# Redesigning a nanobody against RPB4

The target is RPB4, a subunit of RNA polymerase II, the enzyme that makes messenger RNA.

Target sequence: VLTEQEEDSSQLQFPQEFESAETLLNSEVHMLLEHRKSQNENADDEQELSEVFMKTLNYTQRFSRFKNRETITSVRGLLLQKDLHKFELASLANLCPETAEEAKALVPSLEGRFEDEDLQQVLEDIQTKRSFQ

Starting nanobody: QVQLVESGGGLVQPGGSLRLSCAASRSVVYDYRTGWYRQAPGKERESVASHILFREDKYADSVKGRFTISRDNAKNTVYLQMNSLKPEDTAVYYCTTRDVLLGEESWGQGTQVTVSS

Computed backbone of the complex, before any changes:
């Protein structure tokens, strides 16, 4: 029952399932998994967590860019003010590139849609929010 | 599946206030969306106020500045403070939550709010 789908993230072409889904940052996934782990540890009937769960927890910890919900909310608020697809938003927040040139190399769909000066300011604003966490 | 029970509805005069409560059978702190919808007779259900995980709270334009969503996580309870009520706020108010990992939505049975002189 699978339909043929063509994907091209550089042109923001995604399956319909992706367009209806919510995207989460590595930092957000990590916080969710830590919460689930804490719930499990405090339960009367503690269950052993799967290997996949633990590997995902460790991966997201390694690549988490933000330490708390307040910073994440602030960064999302900043990025939601821009005309960004949710893929581009998540990519920029997960990767935190330092320059507009780096951002466009990593997220090609940005090319030609933003003045470099404006994109650079957004990236610097993200770094500022990270420094206050 | 989480059980949600609303309370606090009733009849109130225009300009009055009500506080709705929604008791959840488990913690909903990390549910993706937790909040309130309403439905007036003959109209479509509409979002009123939502806490969205990792995002700022969202309000319908018609209630901004008058309604405030809040939570008491120790009691697994979500609140809707409704001030400066108007007849057009008359509706059944539903508490709802959506689990991030499973995507499952849960809805309460609703509580009636009637704003009338």

The site on RPB4 combines a loop (E22, T23, L24) with helical stretches spanning E28 to Q39 and R69 to R76, where greasy side chains lie among charged ones. Numbering is sequential along each chain, with no antibody scheme, and mutations are always in the nanobody. Nothing here is measured at the bench: structures and outcomes alike are computed. The starting design is our first lead.

## R55->Y and D99->E

In CDR2, R55 lies against the target's R76 despite their shared charge, while D99 in CDR3 forms a salt bridge with the target's R36. How do R55->Y and D99->E change affinity? They probably lower it.

The model cannot place this candidate reliably, so there are no contacts to interpret, and neither mutation can be blamed alone.

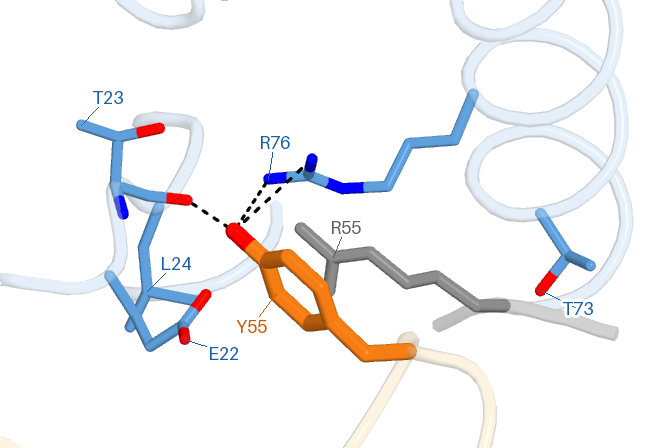
R55->Y beside target E22, T23, L24, T73 and R76, with the old side chain gray, the new one orange and target residues blue. Throughout, dashed lines are the polar contacts of just the one model drawn; the text goes by what most predictions agree on, which may be fewer bonds.

## Y30->K, K58->N and V100->L

Y30 in CDR1 rests on target L32 and H35, V100 in CDR3 also touches L32, and K58 in CDR2 has no lasting contact. Is binding worse or better with these mutations? Better, the model predicts, and this candidate becomes the current lead.

The pose shifts. K30 keeps only H35, L100 reaches both L32 and the target's E22, and N58 stays clear. The nanobody's D31 gains H35 and a salt bridge with target R36, while its L53 meets target R69. Its Y32 lets go of E22, and its framework R71 moves away from the like-charged R69. The new seating may explain the gain, but no single mutation earns the credit.

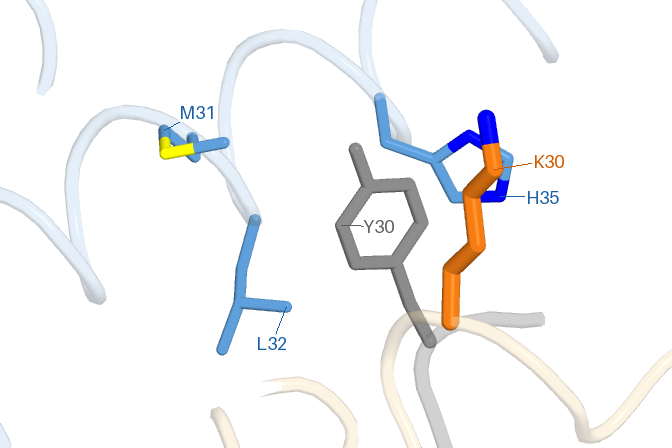
Y30->K with target M31, L32 and H35.

## V29->F

The nanobody's V29, in CDR1, has no regular contact with RPB4. If our budget covers only improvements, does V29->F qualify? It does: predicted binding goes up, and we keep it.

F29 does not settle against the target either, but nearby D31 now leans on target R36. The larger ring may help shape CDR1 indirectly.

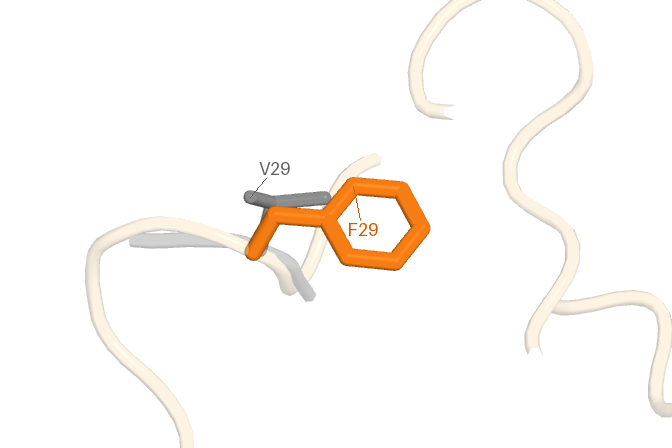
V29->F, with no target residue close enough to be drawn.

## L53->P

L53 in CDR2 sits against target R69. Is binding lost with L53->P? No, the prediction is a gain, and proline joins the current lead.

P53 only grazes R69, but the nanobody's K30 gains a backbone hydrogen bond to it, while D31 stops leaning on target R36. Proline restricts the backbone, so it may hold CDR2 in a useful shape.

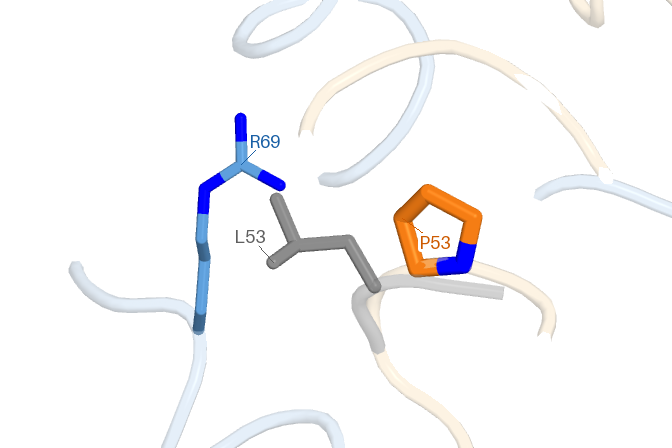
L53->P with target R69.

## I52->F and F54->L

In CDR2, I52 just brushes target E22. F54 nestles among target E28, M31, L32, R69 and I72, with a backbone hydrogen bond to T73. What do I52->F and F54->L do to affinity? They probably lower it sharply.

F52 covers target E22 and L24, and R55 gains a salt bridge with target E28. However, L54 no longer reaches L32 or I72, and K30 loses its bond to R69. Leucine may underfill the ring's space, although the added bulk at 52 could also matter.

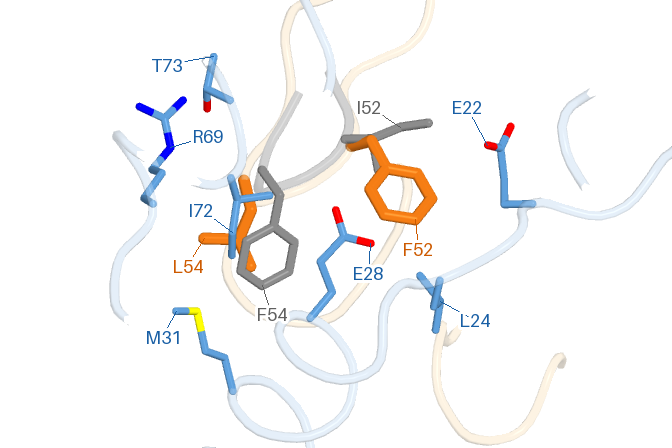
F54->L and I52->F with target E22, L24, E28, M31, R69, I72 and T73.

## I52->A and D99->E

The current lead still has I52 skimming target E22 and D99 paired with target R36. Is binding worse or better with I52->A and D99->E? It is modelled as better, and both are carried forward.

A52 makes no persistent contact, and the longer E99 keeps the R36 salt bridge while the nanobody's D31 gives up its own. R55 gains a bridge to target E28. Extra room at 52 or extra reach at 99 could be responsible. E99 also appeared in our first candidate, so an unfavorable combination need not rule out each of its members.

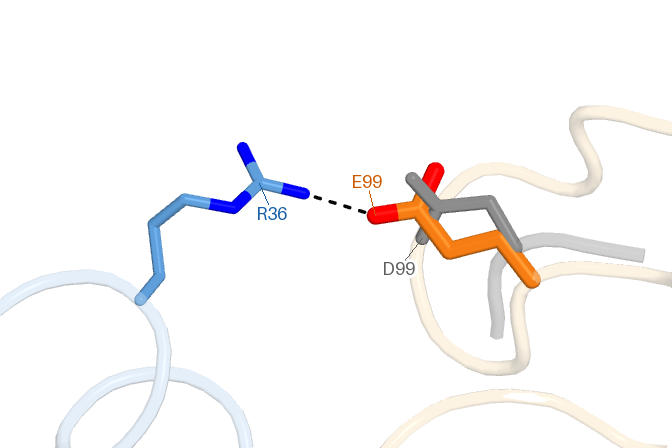
D99->E with target R36.

## R33->K and L101->Y

R33 in CDR1 forms a salt bridge with target E22, and L101 in CDR3 lies on the target's V29, L32 and L33. Do R33->K and L101->Y deserve a place in our budget? They do not; predicted binding falls steeply.

K33 loses the bridge, and Y101 leaves the greasy helix face for target E22 and L24. L100 loses E22, while K30 and D31 pick up contacts that evidently do not compensate. Either the broken charge pair or the vacated patch could account for the drop.

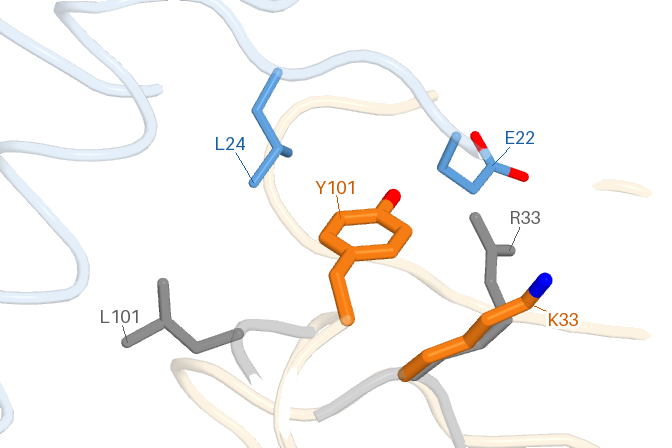
L101->Y and R33->K with target E22 and L24, the old binder laid onto the new pose.

## R55->L

R55 now bridges target E22 and E28, hydrogen bonds to the backbone of T23, and still lies against the like-charged R76. Is binding lost with R55->L? Yes, the model expects a large decline.

L55 touches target E22 and L24 but can make none of arginine's polar bonds. New contacts appear elsewhere, including the nanobody's E56 on target L80. Those polar bonds seem to be worth far more than relief from the nearby positive charge.

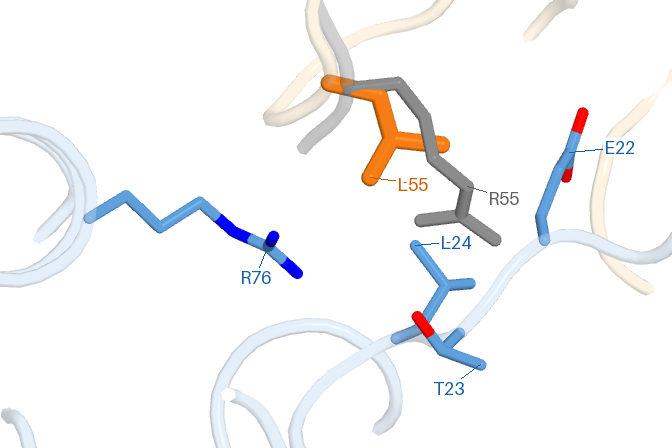
R55->L with target E22, T23, L24 and R76, the old binder laid onto the new pose.

## R55->K and L100->V

Again we start from R55, linked to target E22, T23 and E28, while L100 rests on E22. How does affinity respond to R55->K with L100->V? It probably drops a long way.

K55 retains the E22 bridge and stays beside R76, but loses E28 and T23. V100 moves to target L24 and L32. Arginine's broad, forked tip can engage several partners more readily than lysine's amine, which may matter here, though the valine clouds the comparison.

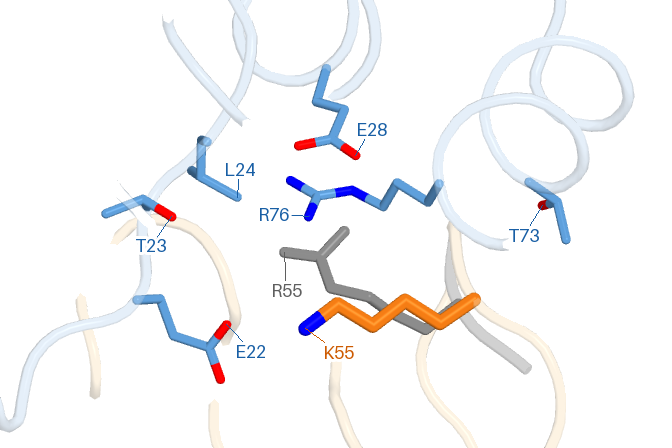
R55->K with target E22, T23, L24, E28, T73 and R76.

## L100->F

L100's partner on the target is E22. Is binding worse or better with phenylalanine here? Much worse, by prediction.

F100 keeps E22 and adds target L24 and L32, while K30 packs against target R69 and D31 hydrogen bonds to target H35. These added contacts do not explain the loss, and they show that touching more of the target is no guarantee.

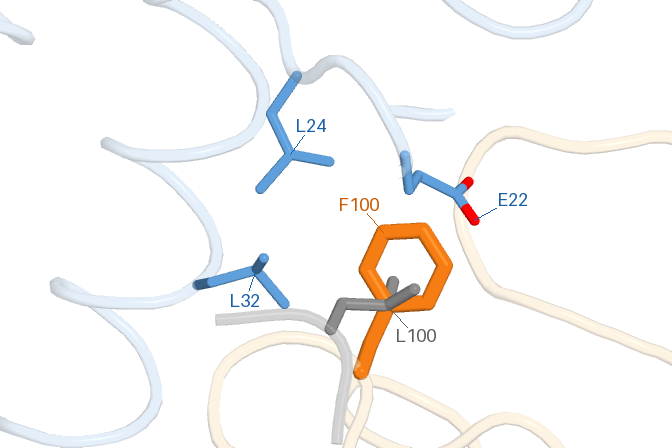
L100->F with target E22, L24 and L32.

## K30->R and L100->I

K30 touches target H35 and makes its backbone hydrogen bond to R69, and L100 sits on target E22. Would we spend our budget on K30->R with L100->I? No; computed binding goes down.

R30 keeps those contacts but also presses on R69, bringing positive charges together. I100 trades E22 for target L24 and L32, as valine did. Repulsion or altered packing could each contribute.

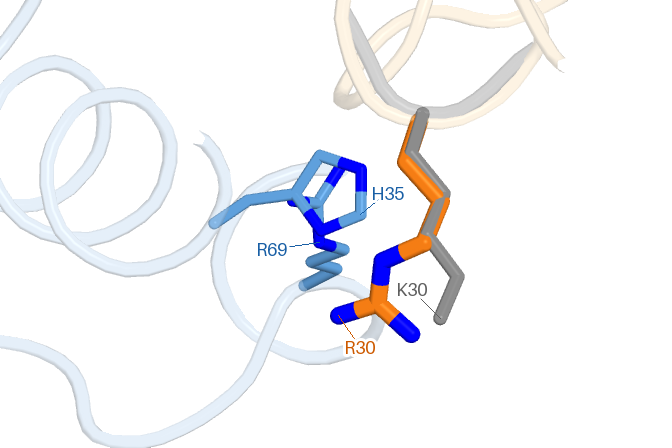
K30->R with target H35 and R69.

## L102->S

L102 in CDR3 makes only glancing contact with target R36. Is binding lost with L102->S? No, it is predicted to be roughly preserved, and the current lead stays as it is.

S102 has no consistent partner, and neighboring L101 slips off target L33. Position 102 appears to be peripheral.

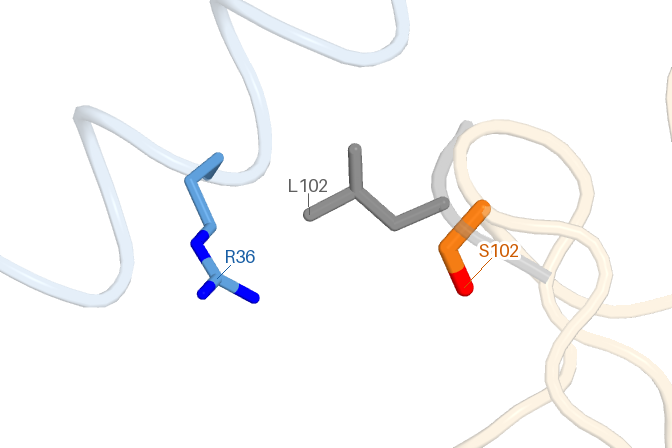
L102->S with target R36.

## F54->Y

F54 occupies its niche among target E28, M31, L32, R69 and I72. How does F54->Y, which adds only a hydroxyl, change affinity? It probably reduces it greatly.

Y54 keeps most of those neighbors but loses L32 and the backbone hydrogen bond to target T73. K30's bond to R69 also goes. The niche may be too snug, or too greasy, for the extra polar group.

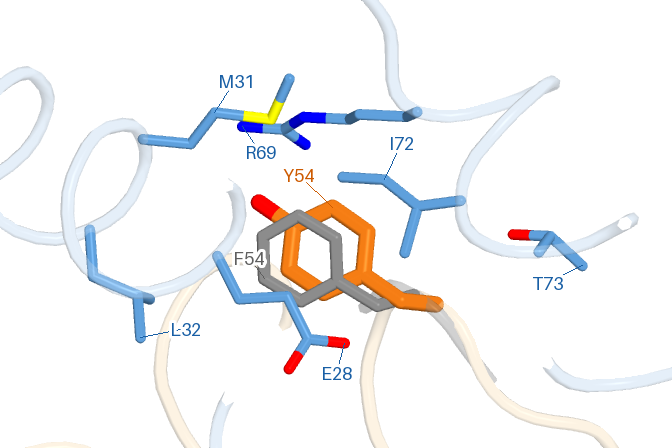
F54->Y with target E28, M31, L32, R69, I72 and T73.

## D31->Y, L100->G and L102->I

D31 lies on target H35, L100 on E22, and L102 at the edge of R36. Is binding worse or better when all three change? The prediction is far worse.

No trustworthy pose emerges. Glycine removes a side chain and may loosen CDR3, while tyrosine adds bulk to CDR1, but we cannot separate their effects.

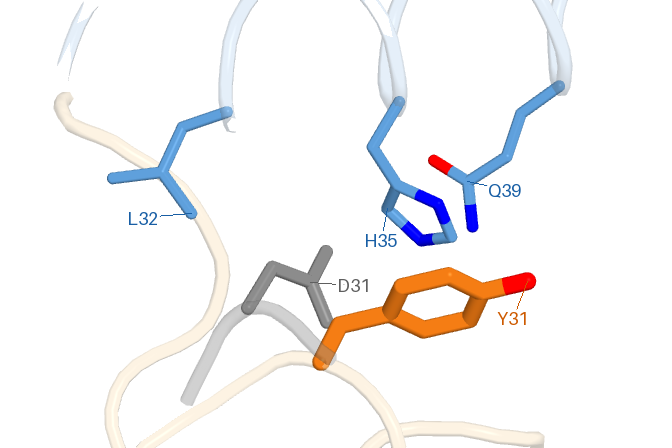
D31->Y with target L32, H35 and Q39, the variant laid onto the earlier design's pose.

## F54->G

The F54 ring spans both helical stretches of the site, from target M31 and L32 to R69 and I72. Does F54->G make our budget? It does not; expected binding drops heavily.

The model finds no dependable placement. Together with the leucine and tyrosine candidates, this suggests that phenylalanine's particular size and nonpolar ring anchor the interface.

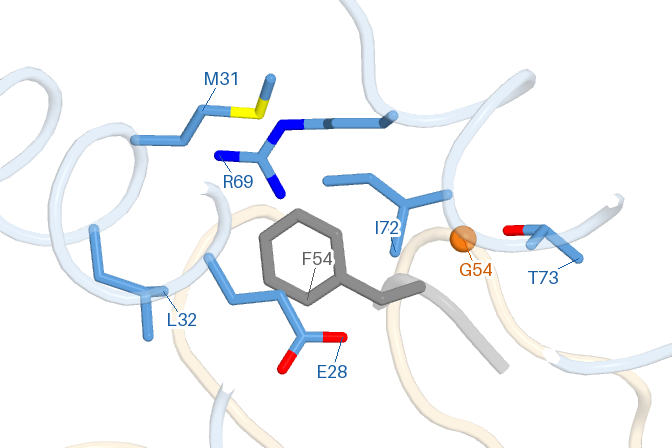
F54->G with target E28, M31, L32, R69, I72 and T73, the variant laid onto the earlier design's pose.

## L102->F

L102 scarcely reaches target R36. Is binding lost with a ring here? No, modelled binding is about the same, so we keep leucine.

F102 does settle against R36, with no evident benefit. Since serine also changes little, this position seems to tolerate very different side chains.

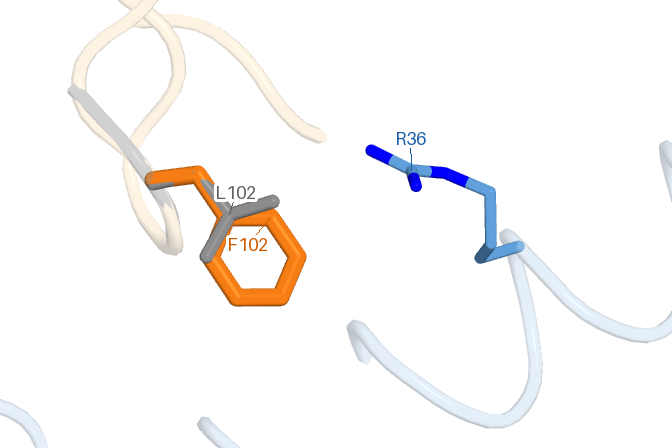
L102->F with target R36.

## What RPB4 asks of a binder

The best design carries V29->F, Y30->K, I52->A, L53->P, K58->N, D99->E and V100->L. It is predicted to bind far better than the start, with a confidently modelled interface.

Its sequence: QVQLVESGGGLVQPGGSLRLSCAASRSVFKDYRTGWYRQAPGKERESVASHAPFREDNYADSVKGRFTISRDNAKNTVYLQMNSLKPEDTAVYYCTTRELLLGEESWGQGTQVTVSS

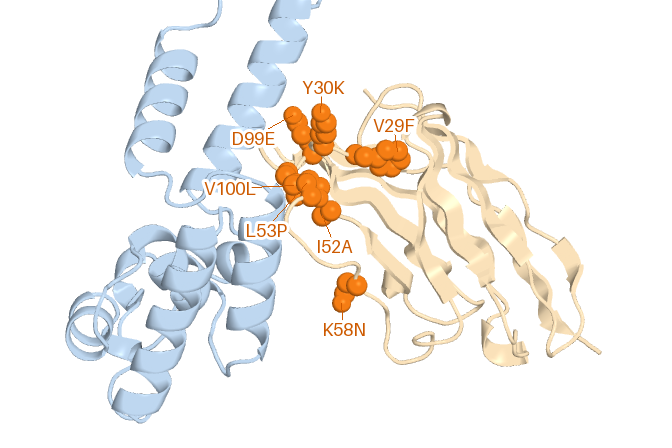
The whole final complex, with the target pale blue, the binder pale orange and side chains that differ from the start as orange spheres.

The predictions most clearly favor phenylalanine at nanobody position 54, between the target's helical stretches, and arginine at 55, linking target E22, T23 and E28. They also favor leucine at 100 and, away from the main contacts, phenylalanine at 29 and proline at 53.

Other preferences rest on combined mutations and are less certain: R33 and E99 offering opposite charges to target E22 and R36, L101 covering the target's V29, L32 and L33, K30 and D31 beside target H35, and a small residue at 52.

The predictions argue against shrinking the side chain at 54 or adding a hydroxyl to it, giving up the polar bonds at 55, and putting a ring at 100. Position 102 offers room to vary, with little predicted gain.